Reading a minibinder interface on a PAP/fibrillin family protein

A tryptophan, the largest of the amino acids, follows two glycines on a strand of our target, a PAP/fibrillin family protein from an unclassified Cyanobium.

Target sequence: MGPASSLRQQLLHTLEQPERSQPGSLRALIESLEREQPADLTRQADLLPGVWQLRWSSGRGPEQLLGPWTESLQALDPAQGRALNLLRLRGPAGLGGQITVLAAIKPIGPQRLSLRFVRGGWSGPCLGSRPFELQRNLRQSFSAWLDVTVLDQALRICRGSAGTVYALTRHPLALSAIPWPSESD

Starting minibinder, with 68 residues and three helices: MDFAEIFDKGLDMMEEIQEKNPGKSAIRRDDLDDLFAEALRSGDPYSIAVTIIAYAFYLAIFQFADPD

This is the structural model for those sequences.
């Protein structure tokens, strides 16, 4: 077992309960793995597709206040040039719902994805045969990019333009189960 | 007032903050914090619900990456 494989396993274990980490130790594991096994999207693009769960970020945002009853997911479907961010809200007896944001994505460098956010939506709960859904095009799209700095079957590390670090693990939900918005309203 | 109206107004609020502060994601969050505090002081359930939806969209976008 190589050193990067051991670092990856240690990081995955830490990401199960990231709040138990000492200050800076999770960032140090991430930085070590970024040095040892940097991602290269020209060789690893087949690992991007899937549903990814946000487990930790270096940002000090309100996502910390929503963690116990929320699930933050990012579905990547590069073959269709699209991604869907989902903020899922837990509810009793499956009565939760989710905020969705659709983005157009494309690779623009060996680690870089461009994103253009185009639609906001709400999906759920499902009462009867169809889920309750709302969708709206954004009046002006928002452009962004992210660097995928580490990528394997189970783990994805990303960095935004402001240097915020995002650590994600692969989620068992299939892309076919994702509530992709339709092309037309 | 129904949820579709609250949803639309919440997304409008998020977009208006973004339009005022292009390329400054940290300022967008502070603006939402101020609006939420104002909604709480008002005690108006409609204003509170609209601001919560705006927060949820900000959070959903935030996990994608920082805006350019």
């Amino acid at each position: 077992m190589g050193p990067a494989s051991s670092l990856r396993q240690q990081l995955l274990h830490t990401l199960e309960q990231p709040e138990r980490s000492q200050p800076g130790s999770l960032r140090a594991l991430i930085e070590s793995l970024e040095r040892e096994q940097p991602a290269d999207l020209t060789r690893q693009a087949d690992l991007l597709p899937g549903v990814w769960q946000l487990r930790w970020s270096s940002g000090r945002g309100p996502e910390q206040l929503l963690g116990p009853w929320t699930e933050s997911l990012q579905a990547l479907d590069p073959a269709q040039g699209r991604a869907l961010n989902l903020l899922r809200l837990r509810g009793p007896a499956g009565l939760g719902g989710q905020i969705t944001v659709l983005a157009a994505i494309k690779p623009i460098g060996p680690q870089r994805l461009s994103l253009r956010f185009v639609r906001g939506g709400w999906s759920g709960p499902c009462l009867g045969s169809r889920p309750f859904e709302l969708q709206r095009n954004l009046r002006q799209s928002f452009s962004a990019w992210l660097d995928v700095t580490v990528l394997d079957q189970a783990l994805r590390i990303c960095r935004g333009s402001a240097g915020t670090v995002y650590a994600l693990t692969r989620h068992p939900l299939a892309l076919s189960a994702i509530p992709w918005p339709s092309e037309s309203d | 007032m129904d949820f579709a109206e609250i949803f639309d107004k919440g997304l409008d609020m998020m977009e208006e903050i973004q339009e005022k502060n292009p390329g400054k994601s940290a300022i967008r969050r502070d603006d939402l914090d101020d609006l939420f505090a104002e909604a709480l002081r008002s005690g108006d359930p409609y204003s509170i619900a609209v601001t919560i939806i705006a927060y949820a969209f900000y959070l959903a976008i935030f996990q994608f990456a920082d805006p350019d």

All structures and binding effects here are computed from models, not measured. Each variant is compared with the parent, the best design so far, and mutations carry forward only when their variant becomes the parent.

Problem 1. Ala4, in binder helix 1, touches target Leu134. What does Ala4→Asp do?

Solution. Predicted binding is reduced. Asp4 still meets Leu134, and a charge probably suits that hydrophobic neighbour less well than a methyl group does.

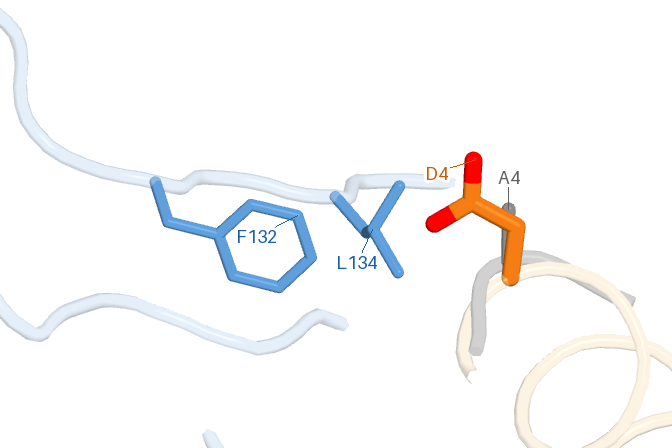
Ala4→Asp near target Phe132 and Leu134, with the old side chain gray, the new one orange and target residues blue. The close-ups each come from a single predicted structure, whose polar contacts are dashed; the discussion ignores those that don't recur across predictions.

Problem 2. Binder Phe7 in helix 1 rests against target Gly121, Trp122 and Leu134, and binder Leu59 in helix 3 against target Pro62, Glu63, Leu66 and Leu87. How does Phe7→Tyr with Leu59→Tyr fare?

Solution. The variant comes out behind in the prediction. Tyr7 adds hydrogen bonds to the target backbone at Gly120 and Gly121, but Tyr59 reaches only target Gly61 and Pro62. Lost contact with the leucines may contribute.

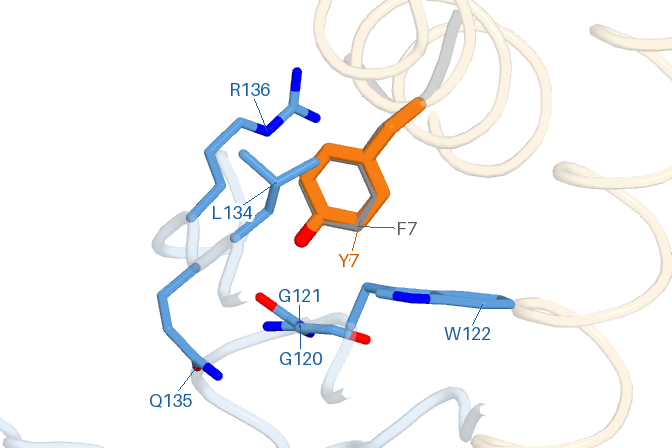
Phe7→Tyr beside target Gly120, Gly121 and Trp122.

Problem 3. The backbone of binder Asp8 hydrogen-bonds to target Arg136. What if Phe7→Tyr is paired with Asp8→Leu?

Solution. This is a poorer predicted binder. Tyr7 keeps only target Trp122, while Leu8 meets target Leu134 and loses the hydrogen bond. Either mutation could be responsible.

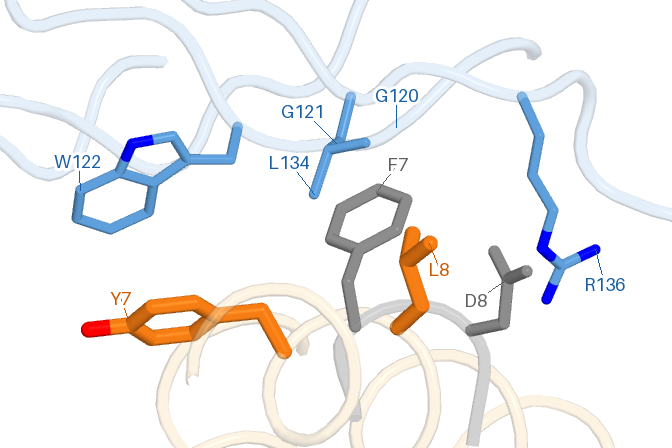
Phe7→Tyr and Asp8→Leu near target Trp122, Leu134 and Arg136.

Problem 4. Binder Phe3 in helix 1 contacts target Trp122, Phe132 and Leu134. Binder Phe57 in helix 3 covers target Ile99, Val101, Gly120 and Gly121. What follows from Phe3→Asp with Phe57→Gln?

Solution. The pair is predicted to be severely damaging. The binder cannot be placed reliably, so new contacts are unknown. Polar replacements plausibly leave these hydrophobic surfaces without suitable partners.

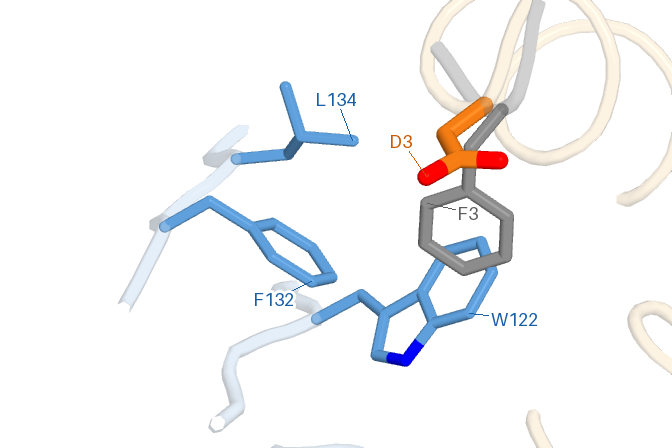
Phe3→Asp with target Trp122, Phe132 and Leu134.

Problem 5. Binder Glu19 in helix 1 forms a salt bridge with target Arg139, and binder Arg29 in helix 2 touches target Gly61 and Pro62. What do Glu19→Asp and Arg29→Met do?

Solution. Predicted binding is about unchanged, and the parent stays. Asp19 keeps the bridge and Met29 lies against target Arg60. Gains and losses elsewhere may cancel.

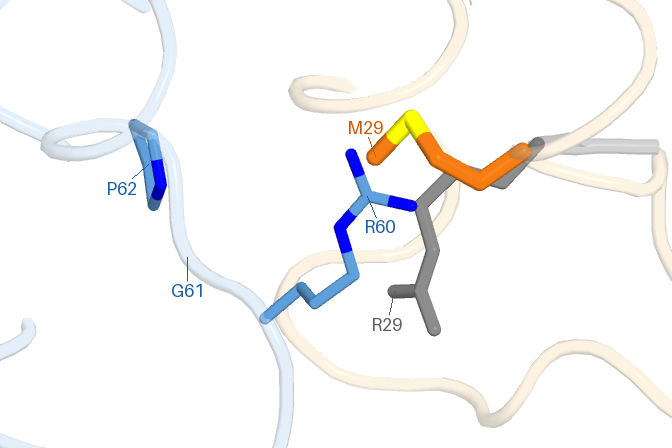
Arg29→Met near target Arg60, Gly61 and Pro62.

Problem 6. Phe3→Tyr adds a hydroxyl to the ring touching target Trp122, Phe132 and Leu134. What happens?

Solution. Predicted binding is improved, and this variant becomes the parent. Tyr3 keeps both aromatic partners and trades Leu134 for target Ser129, while binder Phe7 gains target Gly120, Gln135 and Arg136. The ring probably preserves packing while offering the serine a polar tip.

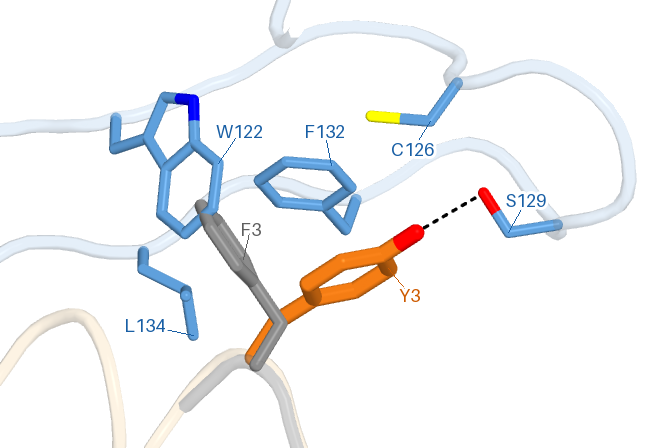
Phe3→Tyr among target Trp122, Ser129 and Phe132.

Problem 7. Binder Asp33 in helix 2 has no lasting target contact. Binder Gln63 in helix 3 touches target Leu54 and hydrogen-bonds to target Ser72. How do Asp33→Glu and Gln63→Gly fare?

Solution. The variant comes out ahead in the prediction, and both mutations carry forward. Glu33 forms a salt bridge with target Arg60, while Gly63 only grazes the target. Glutamate's longer reach may help, but neither mutation is tested alone.

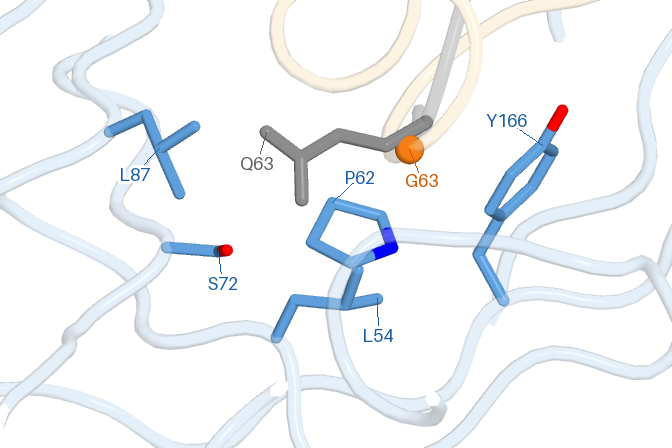
Gln63→Gly near target Leu54, Pro62, Ser72 and Tyr166.

Problem 8. Binder Phe7 now spans target Gly120 to Trp122 and Leu134 to Arg136, while binder Phe62 in helix 3 brushes target Tyr166. What about Phe7→Thr with Phe62→Lys?

Solution. Predicted binding is greatly reduced. The Lys62 backbone hydrogen-bonds to Tyr166, but Thr7 retains only Leu134, and binder Tyr3 loses Trp122. Threonine is probably too small, though the lysine may also cost something.

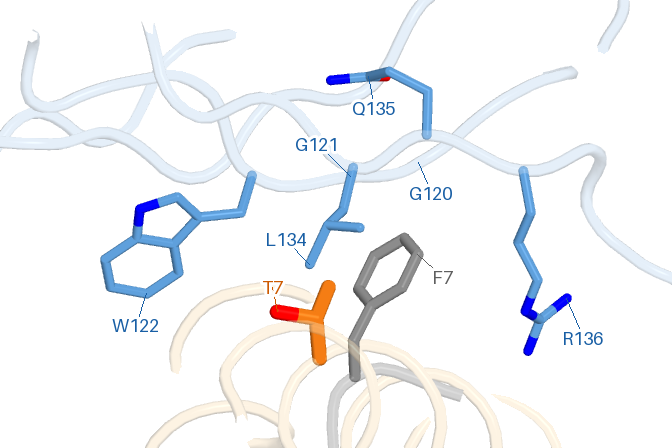
Phe7→Thr beside target Trp122 and Leu134.

Problem 9. Binder Arg29 now lies against the similarly charged target Arg60, and binder Phe62 still skims target Tyr166. What do Arg29→Ile and Phe62→Tyr do?

Solution. They are predicted to be tolerated, with no clear gain, so the parent stays. Ile29 scarcely reaches Arg60, and Tyr62 meets target Phe142. Lost contacts may offset any relief of repulsion.

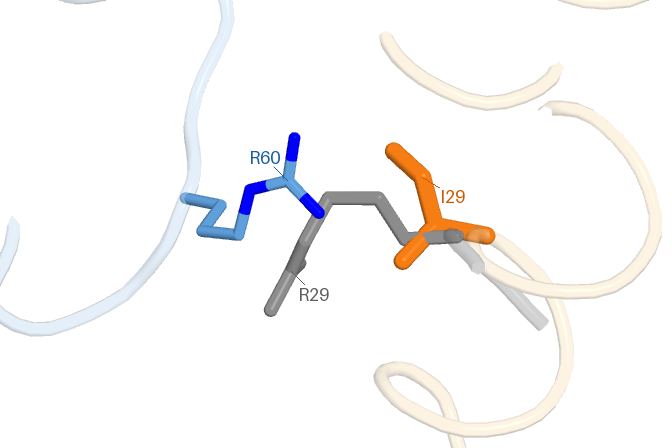
Arg29→Ile beside target Arg60.

Problem 10. Binder Ala56 in helix 3 touches target Ile99. Pro67, in the binder's tail, lightly contacts target Phe117 and Phe142 to Ala144. How does Ala56→Leu with Pro67→Val fare?

Solution. This is a better predicted binder and the new parent. Leu56 reaches target Leu87 and Leu89 as well as Ile99, and Val67 rests on Ala144. Fuller hydrophobic packing is a likely reason, although the tail's contacts also shift.

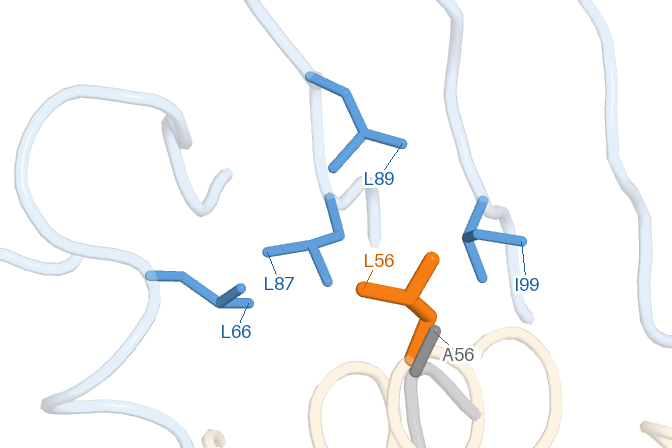
Ala56→Leu among target Leu87, Leu89 and Ile99.

Problem 11. Binder Ile53 in helix 3 leans on target Trp122. What does Ile53→Ala do?

Solution. The variant falls far behind in the prediction. Ala53 makes no consistent target contact. This single mutation suggests that hydrophobic bulk against the tryptophan matters greatly.

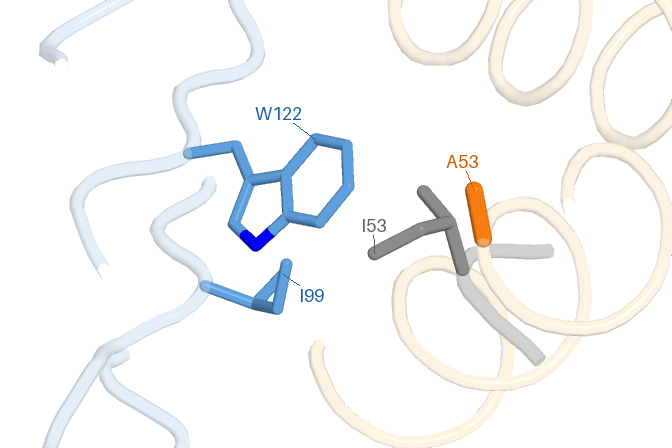
Ile53→Ala near target Ile99 and Trp122.

Problem 12. Binder Tyr46 in helix 3 has no regular target partner. Binder Phe62 now touches target Phe142, and its backbone hydrogen-bonds to target Tyr166. What follows from Tyr46→His with Phe62→Tyr?

Solution. Predicted binding is reduced. His46 also lacks a partner, and Tyr62 keeps the hydrogen bond but loses Phe142. Since Tyr62 is tolerated in variant 9, the contacts leave the cause unclear.

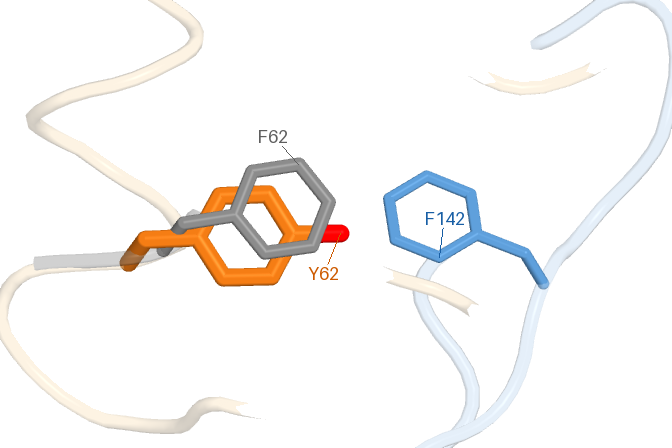
Phe62→Tyr beside target Phe142.

Problem 13. Binder Phe64, ending helix 3, contacts target Leu54, Ser72, Leu73, Gln74 and Asn85. Binder Ala65 touches target Leu146. What about Phe64→Gln with Ala65→Gly?

Solution. The result is a much poorer predicted binder. Both residues leave their partners and merely graze the target around Gly59 and Arg60. Losing the ring and loosening the backbone may together dislodge this segment.

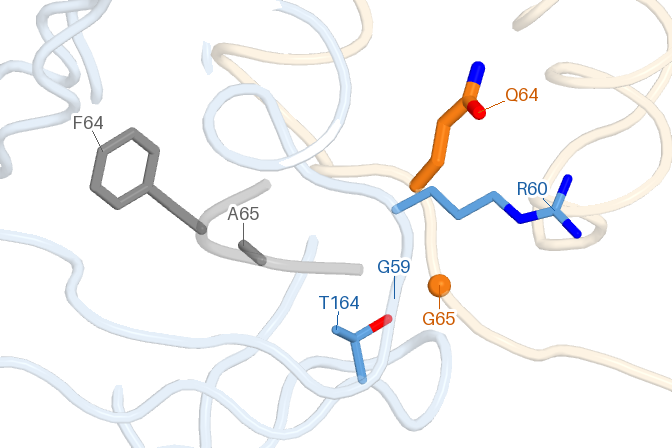
Phe64→Gln and Ala65→Gly near target Gly59, Arg60 and Thr164, with the old binder laid onto the new pose.

Problem 14. Binder Glu16 in helix 1 has no persistent contact, while binder Ile61 in helix 3 sits against target Val101, Phe117 and Phe142. How do Glu16→Asp and Ile61→Gln fare?

Solution. The pair is predicted to be damaging. Asp16 gains a salt bridge with target Arg139, but Gln61 loses Phe142. An amide probably suits this hydrophobic cluster poorly.

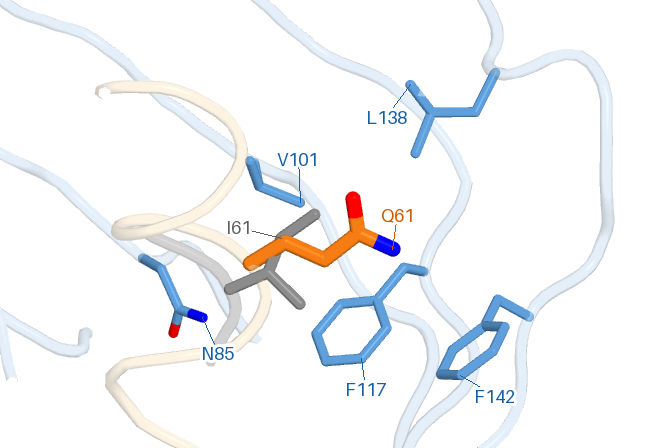
Ile61→Gln among target Val101, Phe117 and Phe142.

Problem 15. Asp66, in the binder's tail, touches target Ala162 and hydrogen-bonds to target Thr164 and, through its backbone, Tyr166. What if Asp66→Asn accompanies Phe7→Tyr, at the ring beside target Trp122?

Solution. Predicted binding is sharply reduced. Asn66 shifts to target Gly160 and the backbone of target Trp145. Tyr7 leaves the target's glycine pair and meets its Phe132, and binder Tyr3 loses Trp122. Disruption at either end could explain the drop.

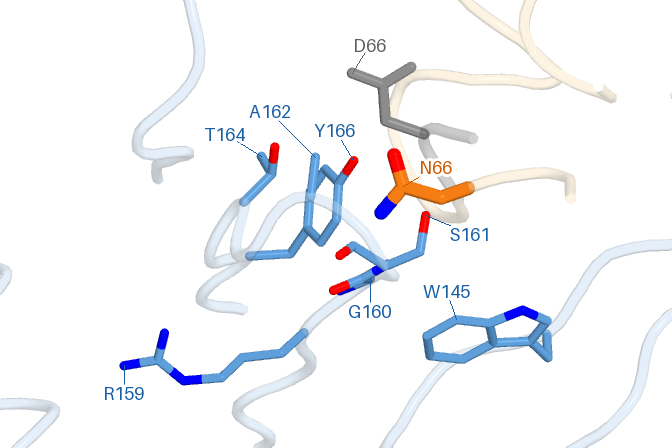
Asp66→Asn near target Trp145, Gly160, Ala162 and Thr164.

Problem 16. Binder Phe7 covers the strands around target Trp122, and binder Ile61 the cluster including target Phe142. What do Phe7→Leu and Ile61→Gln do together?

Solution. The variant comes out far behind in the prediction. Leu7 keeps only target Trp122 and Leu134, and Gln61 again loses Phe142. The drop exceeds that of variant 14, which shares Gln61, suggesting that leucine cannot replace the ring.

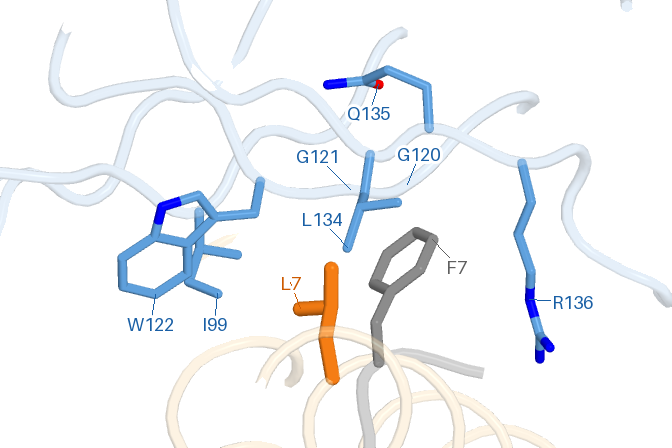
Phe7→Leu beside target Gly120, Trp122 and Leu134.

The best design is variant 10, a far better predicted binder than the start. It carries Phe3→Tyr, Asp33→Glu, Ala56→Leu, Gln63→Gly and Pro67→Val.

Final sequence: MDYAEIFDKGLDMMEEIQEKNPGKSAIRRDDLEDLFAEALRSGDPYSIAVTIIAYLFYLAIFGFADVD

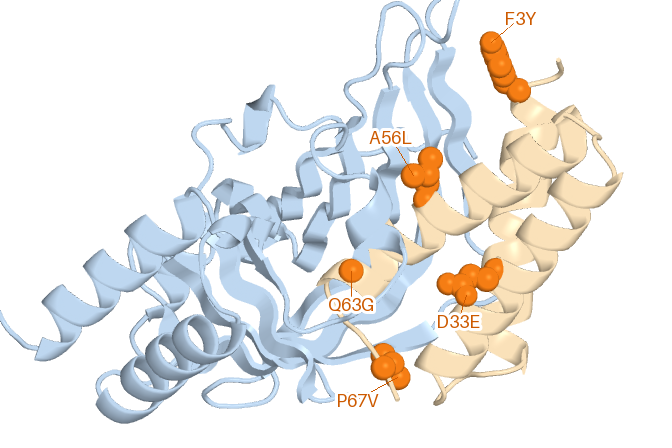
The final complex, with the target pale blue, the binder pale orange and side chains that differ from the start as orange spheres.

The predictions favor surrounding target Trp122 with binder Tyr3, Phe7 and a bulky hydrophobic residue such as Ile53. Along binder helix 3 they favor aliphatic Leu56, Leu59 and Ile61 and aromatic Phe57 and Phe64, though that evidence comes from paired mutations. Acidic binder residues Asp8, Asp12 and Glu15 complement target Arg136 and Arg139 in the model, and binder Asp66 holds the tail through hydrogen bonds. Binder position 29 appears permissive, and the Glu33 salt bridge does not persist in the final model.

For predicted binding, avoid shrinking the hydrophobic anchors or placing charges and amides against hydrophobic patches. Even an added hydroxyl depends on its setting: tyrosine is favored at binder position 3, yet every variant replacing Phe7, always alongside another mutation, comes out behind.